# Interface edits in a nanobody against a DUF1508 domain-containing protein

The target is a DUF1508 domain-containing protein.

Target sequence: MGKFAIKPTNDGKYMFNLIANNNQVICTSQTYTSVANCKVGAESVRKNCAVDVEDQTVEGYEVLKNPKYEMYTDAGGKYRFRLKASNGEIVAASQAYADKASCLKGIRSIGSHAPDAEIVVIEPEE

Starting nanobody, numbered sequentially along the chain: QVQLVESGGGLVQAEGSLRLSCLVSGDTFSDALMGWYRQAPGKQREFVARITSNGYTLYADSVRGRFTISKDNSKKTLYLQMGSLQPEDTAVYYCRLLDTGIYWGQGTQVTVSS

Folding the sequences together gives this model.
Amino acid sequence: MGKFAIKPTNDGKYMFNLIANNNQVICTSQTYTSVANCKVGAESVRKNCAVDVEDQTVEGYEVLKNPKYEMYTDAGGKYRFRLKASNGEIVAASQAYADKASCLKGIRSIGSHAPDAEIVVIEPEE
Amino acid sequence: QVQLVESGGGLVQAEGSLRLSCLVSGDTFSDALMGWYRQAPGKQREFVARITSNGYTLYADSVRGRFTISKDNSKKTLYLQMGSLQPEDTAVYYCRLLDTGIYWGQGTQVTVSS
């Protein structure tokens, strides 16, 4: 099973990674001011993981209402996705992918792992 | 190439049942994330149900308890069993497969009369 791993950030905030069964990071969250808020963010990913994909890489693409995945090319020409909740908040973002197929596999991986992923809090190292 | 062919739509009276099928051609069926979506006139296409490669299901709140998604890997077929149908379930129903691409069927019309 995958997991939502919540850990502290250097600025005293918190973030999570959704981690696949093979320990690969599937997506990362924004930062949150508390562990409680970070857990709410993880639940938002679980709730929204099956929403439709707005493929912004296709000219003339259909603009979807939130919640949605947005798949786009970054400034370096790499493919990325983000998951937007109904209020437009970005609750998960991907790494850069070299091609669209890999980016879509990332979205597939969220849909496969998030529903059953356990939320775990990682203790900071001293 | 991946192709999806939906069937089983039609006209049904309220409280009736209908079973949709989606036959998938290609060799990615078992690993794919598959689902059903629907689009009523004037509305954005919305999620109905999905099933993972491992068989885990997720349903939209509006259909939970009334619809059942399933698949048969040997027949490469995705199903949606729809029960207790209401007029608000009237829509074009689409099968979607997600793997290295996003693939949609052409849709099958479901019309629920009162």
């Amino acid at each position: 099973m995958g997991k939502f791993a919540i850990k502290p950030t250097n600025d005293g905030k918190y973030m999570f990674n959704l981690i696949a069964n093979n320990n690969q990071v599937i997506c990362t969250s924004q930062t949150y001011t508390s562990v409680a808020n970070c857990k709410v963010g993880a639940e938002s990913v679980r709730k929204n993981c099956a929403v439709d994909v707005e493929d912004q890489t296709v000219e003339g693409y259909e603009v979807l209402k939130n919640p949605k995945y947005e798949m786009y090319t970054d400034a370096g020409g790499k493919y990325r996705f983000r998951l937007k909740a109904s209020n437009g908040e970005i609750v998960a973002a991907s790494q850069a992918y070299a091609d669209k197929a890999s980016c879509l596999k990332g979205i597939r991986s969220i849909g496969s792992h998030a529903p059953d992923a356990e939320i775990v809090v990682i203790e900071p190292e001293e | 190439q991946v192709q999806l062919v939906e069937s089983g739509g039609g006209l049904v009276q309220a409280e009736g049942s209908l079973r949709l099928s989606c036959l998938v051609s290609g060799d990615t069926f078992s690993d794919a994330l598959m689902g059903w979506y629907r689009q009523a006139p004037g509305k954005q296409r919305e999620f109905v149900a999905r099933i993972t490669s491992n068989g885990y299901t997720l349903y939209a709140d509006s259909v939970r308890g009334r619809f059942t998604i399933s698949k048969d890997n040997s027949k490469k077929t995705l199903y949606l069993q729809m029960g207790s149908l209401q007029p608000e379930d009237t829509a074009v129903y689409y099968c979607r497969l997600l793997d290295t691409g996003i693939y949609w069927g052409q849709g099958t019309q479901v019309t629920v009369s009162s």

All structures and binding outcomes described here are computed predictions, and none is measured experimentally.

## Y56K

Y56K, in CDR2, is predicted to stabilize the complex greatly. The starting tyrosine rests against target D116, whereas lysine forms a salt bridge with it. Pairing the acid with a positive charge likely explains the gain, which comes even though binder R50 loses contact with target A50. This variant becomes the incumbent, the design on which further edits are made.

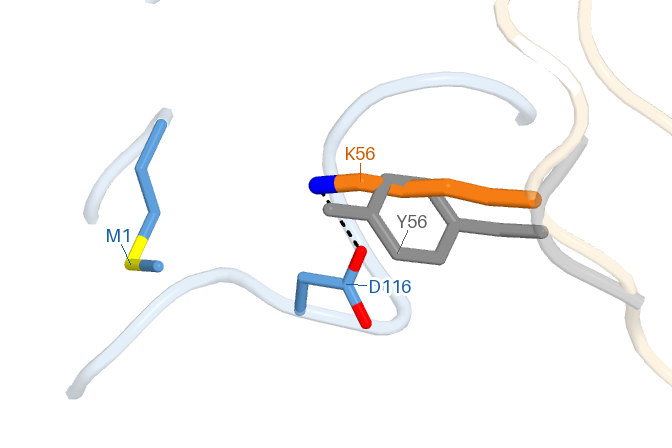
Y56K beside target M1 and D116, with the old side chain in gray, the new one in orange and target residues in blue. Dashes in these pictures mark polar contacts in a single prediction; the description keeps to bonds found in a majority of the models.

## K56R

For the K56R variant, the modelled interface binds worse. Arginine keeps the salt bridge to target D116 and adds a hydrogen bond to the backbone of target S112, so the contacts do not explain the decline. K56 stays.

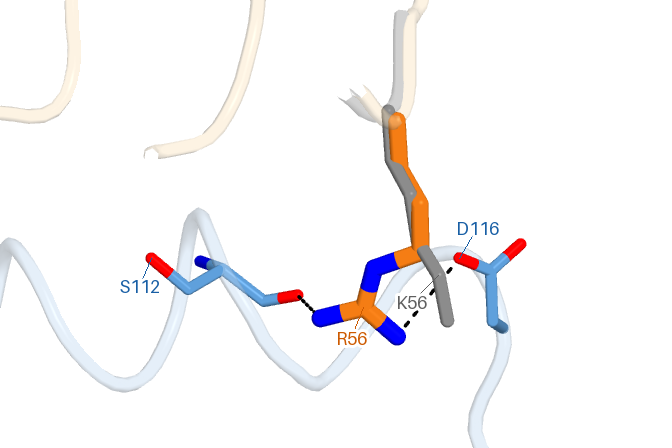
K56R with target S112 and D116.

## T100Y

The T100Y variant's predicted affinity decreases sharply. In CDR3, T100 lies against A101 and K105 of a target helix; with tyrosine, the binder cannot be placed reliably on the target. The aromatic ring may be too bulky for this site, and the edit is dropped.

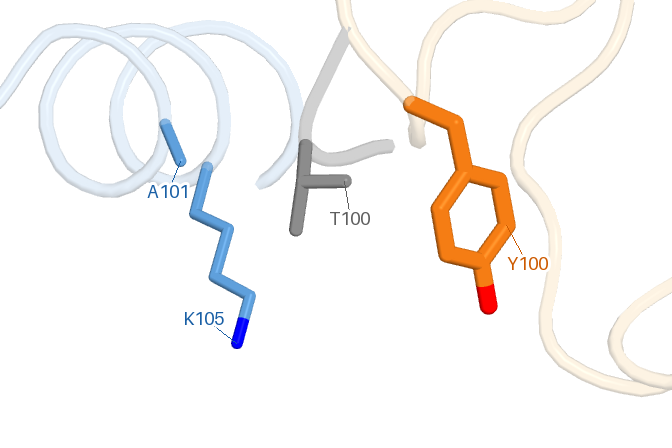
T100Y laid onto the earlier design's pose, with target A101 and K105.

## I102L

Against the target, the I102L variant is predicted to perform worse than the incumbent. This CDR3 leucine retains isoleucine's contacts with target V53 and L104 and also reaches D55.

Elsewhere, binder R50 moves its hydrogen bond from the backbone of target G111 to that of A50, binder R96 replaces R45 in the salt bridge to target D52, and binder L33 loses target G111. Moving one methyl branch appears to seat the whole binder less favorably. I102 stays.

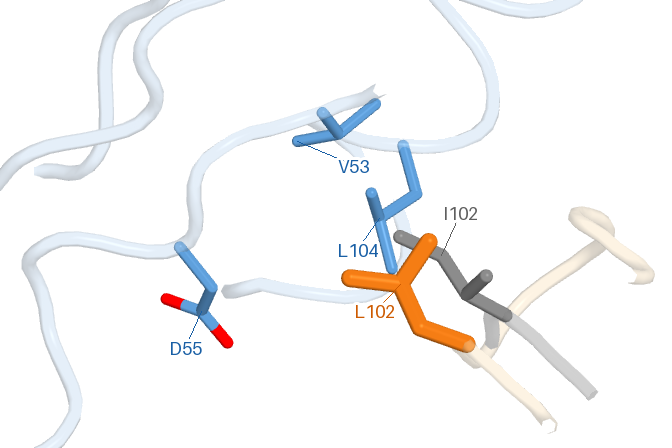
I102L with target V53, D55 and L104.

## T100V

With T100V, the binder is expected to hold the target less firmly. Valine has threonine's shape, with a methyl in place of the hydroxyl. It still touches target A101 but no longer K105, which may account for the loss. The incumbent is unchanged.

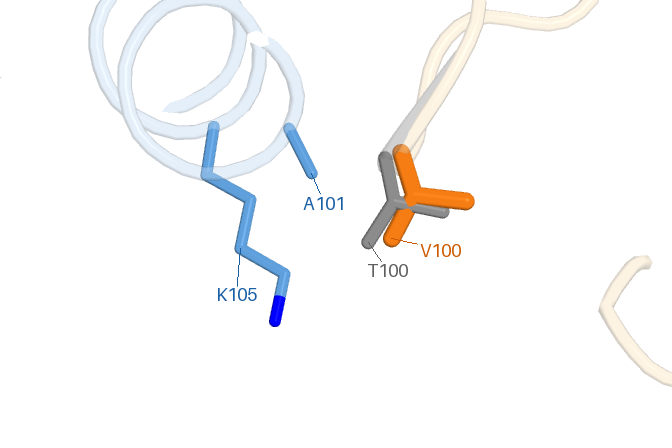
T100V with target A101 and K105.

## T100E

The T100E variant probably binds more strongly, according to the prediction. Glutamate preserves threonine's contacts with target A101 and K105 and adds a salt bridge to K105. Its longer reach, its charge or both could be responsible. T100E joins Y56K in the incumbent.

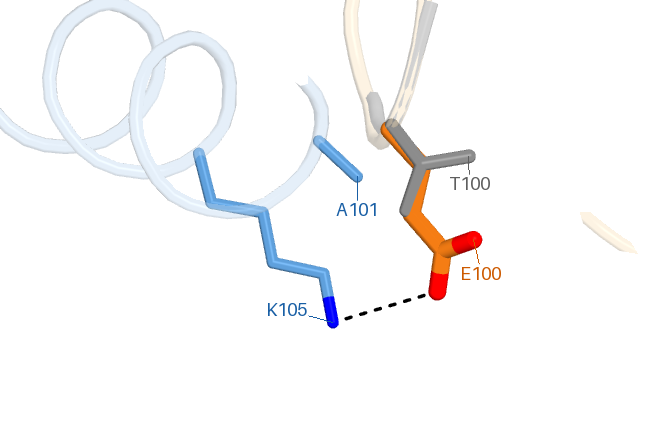
T100E with target A101 and K105.

## L98I

L98I is predicted to destabilize the complex severely. In CDR3, L98 nestles against target L104, I107 and R108, a largely nonpolar patch of helix, while the isoleucine variant has no dependable bound arrangement. Both side chains are hydrophobic and equal in size, so branching next to the backbone is the likely problem. L98 stays.

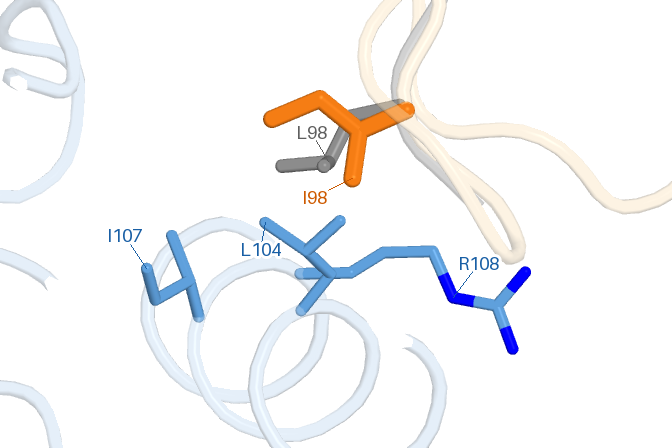
L98I with target L104, I107 and R108.

## D99M

For the D99M variant, the modelled interface binds far worse. Binder D99 only grazes target A101, L104, K105 and R108, yet methionine leaves the binder's placement uncertain. Such slight contacts do not explain the loss; aspartate may support the shape of CDR3 or complement the nearby positive charges. The edit is dropped.

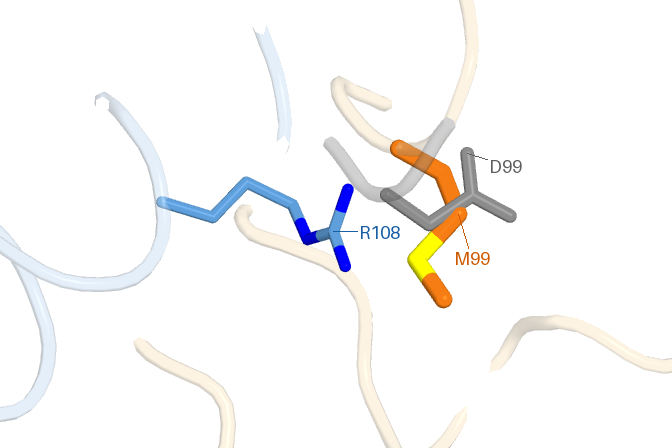
D99M with target R108.

## T52Y

The T52Y variant's computed affinity falls steeply. In CDR2, T52 sits against target S112, and no trustworthy complex emerges with tyrosine. A site that suits a small threonine may lack room for a ring. T52 stays.

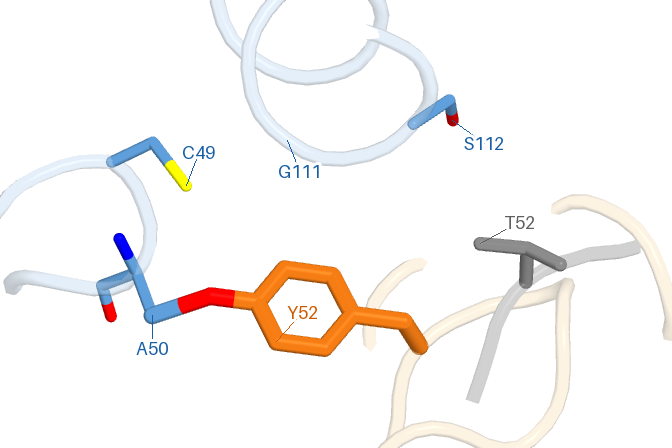
T52Y with target C49, A50, G111 and S112.

## D99E

Against the target, the D99E variant is predicted to perform far worse than the incumbent. Glutamate keeps the charge of the lightly contacting aspartate and adds one methylene, but the binding geometry becomes uncertain, as with methionine. Charge alone therefore seems insufficient, and the loop may depend on aspartate's short side chain. D99 stays.

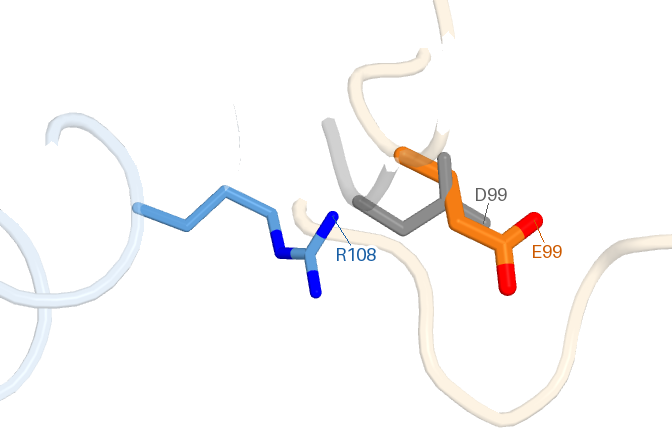
D99E with target R108.

## L33Y

With L33Y, in CDR1, the binder is expected to hold the target much less firmly. Tyrosine touches target R108 and G111, as leucine does in the incumbent, and the backbone of binder D99 gains a hydrogen bond to target R108. However, binder L98 loses target I107, and binder E100 loses both its packing and its salt bridge with target K105. The larger ring appears to disturb CDR3's fit along the helix, and the edit is dropped.

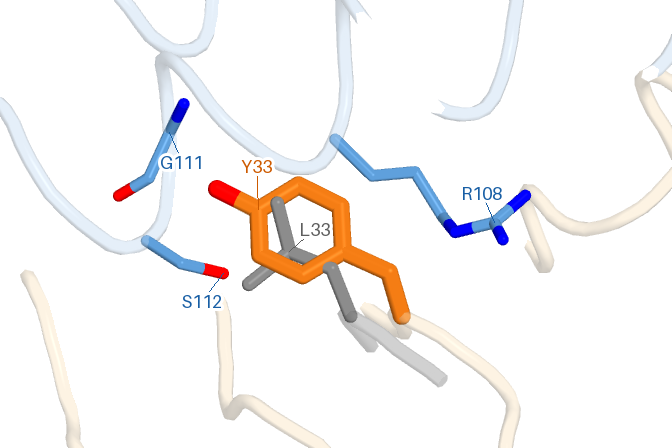
L33Y with target R108, G111 and S112.

## L58I

The L58I variant probably binds far less strongly, as modelled. In CDR2, L58 leans on the ring of target P115, whereas the isoleucine variant cannot be positioned with any certainty. This nonpolar contact may require leucine's particular shape. L58 stays.

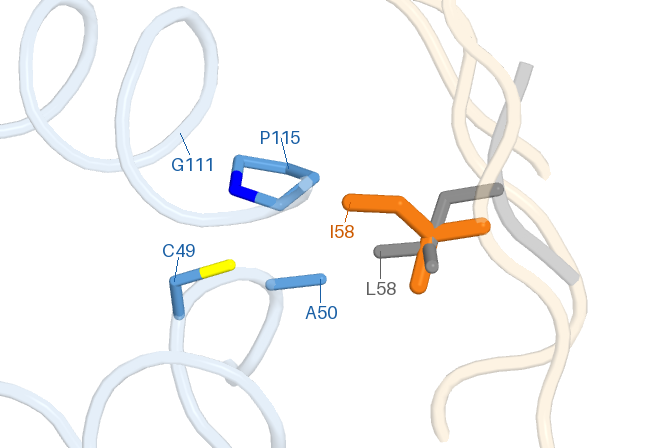
L58I with target C49, A50, G111 and P115.

## F29D

F29D is predicted to stabilize the complex. In CDR1, F29 makes no consistent contact with the target, while aspartate forms a salt bridge with target R108. The gain likely comes from giving a charged partner to an arginine that binder L33 and L98 already touch. F29D joins Y56K+T100E in the incumbent.

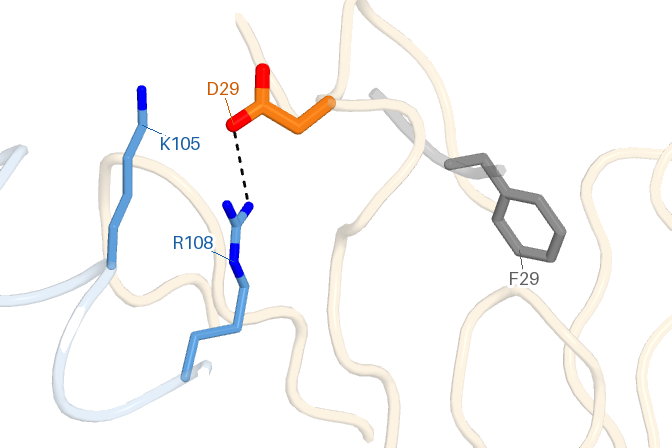
F29D with target K105 and R108, the old binder laid onto the new pose.

## L98W

For the L98W variant, the modelled interface binds far worse. Leucine's fit against target L104, I107 and R108 gives way to an ill-defined complex. Together with L98I, this suggests that the patch selects for shape and accommodates neither a shifted branch nor a large ring. The incumbent is unchanged.

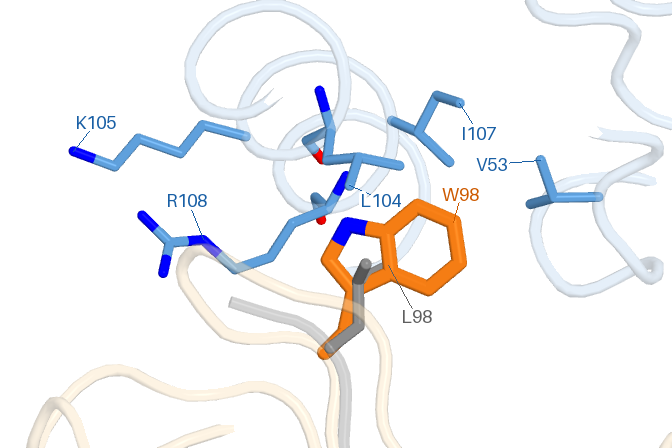
L98W laid onto the earlier design's pose, with target V53, L104, K105, I107 and R108.

## L33I

The L33I variant's predicted affinity decreases greatly. Isoleucine keeps leucine's contacts with target R108 and G111 and adds S112, while binder T52 loses its own contact with that serine. This small exchange does not readily explain so large a drop, although both substitutions at position 33 point to a tight steric requirement. L33 stays.

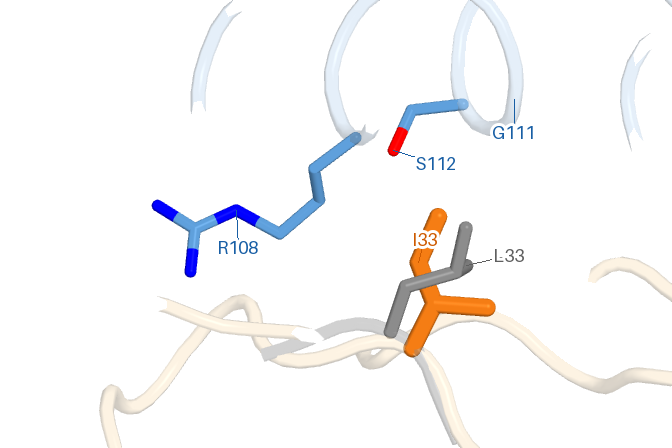
L33I with target R108, G111 and S112.

## E100L

Against the target, the E100L variant is predicted to perform about on par with the incumbent. Leucine gives up the salt bridge to target K105 but still lies against A101 and K105, and binder R50 gains a hydrogen bond to the backbone of target S112.

Charge thus seems dispensable here, though the new hydrogen bond may compensate for it. Glutamate and leucine both reach farther than threonine or valine without tyrosine's bulk, which may be what this site favors. With no clear gain, E100 stays.

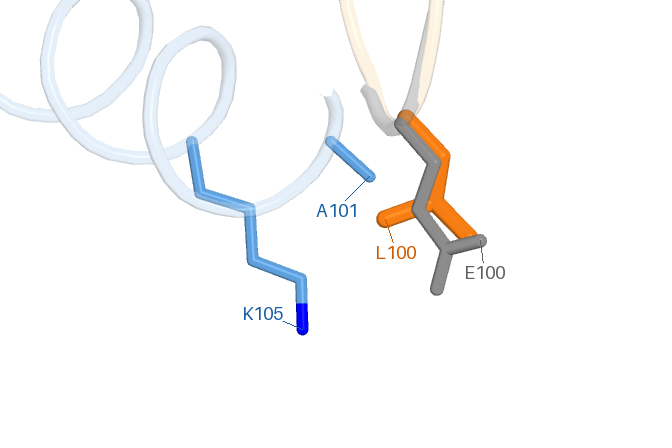
E100L with target A101 and K105.

## Final design: F29D+Y56K+T100E

The best design overall carries F29D+Y56K+T100E. It is predicted to bind far better than the starting nanobody, and its interface is modelled with confidence.

Final sequence: QVQLVESGGGLVQAEGSLRLSCLVSGDTDSDALMGWYRQAPGKQREFVARITSNGKTLYADSVRGRFTISKDNSKKTLYLQMGSLQPEDTAVYYCRLLDEGIYWGQGTQVTVSS

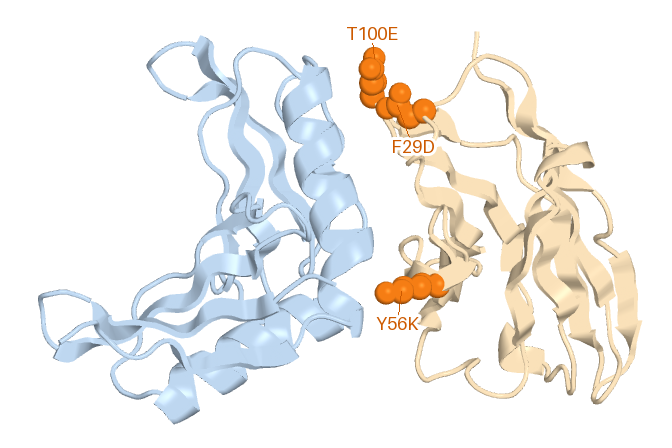
The whole final complex, with the target in pale blue, the binder in pale orange and the side chains of F29D+Y56K+T100E as orange spheres.

## What the target wants from a binder

The predictions favor a closely fitted hydrophobic core flanked by complementary charges. Binder L98 and I102 cover the patch formed by target V53, L104 and I107, binder L33 meets target R108 and G111, and binder L58 meets target P115. The framework also contributes, although no variant tests it: binder Y37 and F47 engage target A50, Q44 engages target L64 and K65, and R45 pairs with target D52.

Around this core, the preferred binder residues are lysine at 56, facing target D116, and aspartate at 29, facing target R108. Position 100 does best with a medium-length side chain, glutamate or leucine, against target A101 and K105. Binder T52 and D99 are best retained, the latter despite its slight contact.

The predictions argue against aromatic rings at binder positions 33, 52, 98 and 100. They also caution against treating similar residues as interchangeable: swapping leucine and isoleucine at 33, 58, 98 or 102 weakens modelled binding, as do K56R and D99E.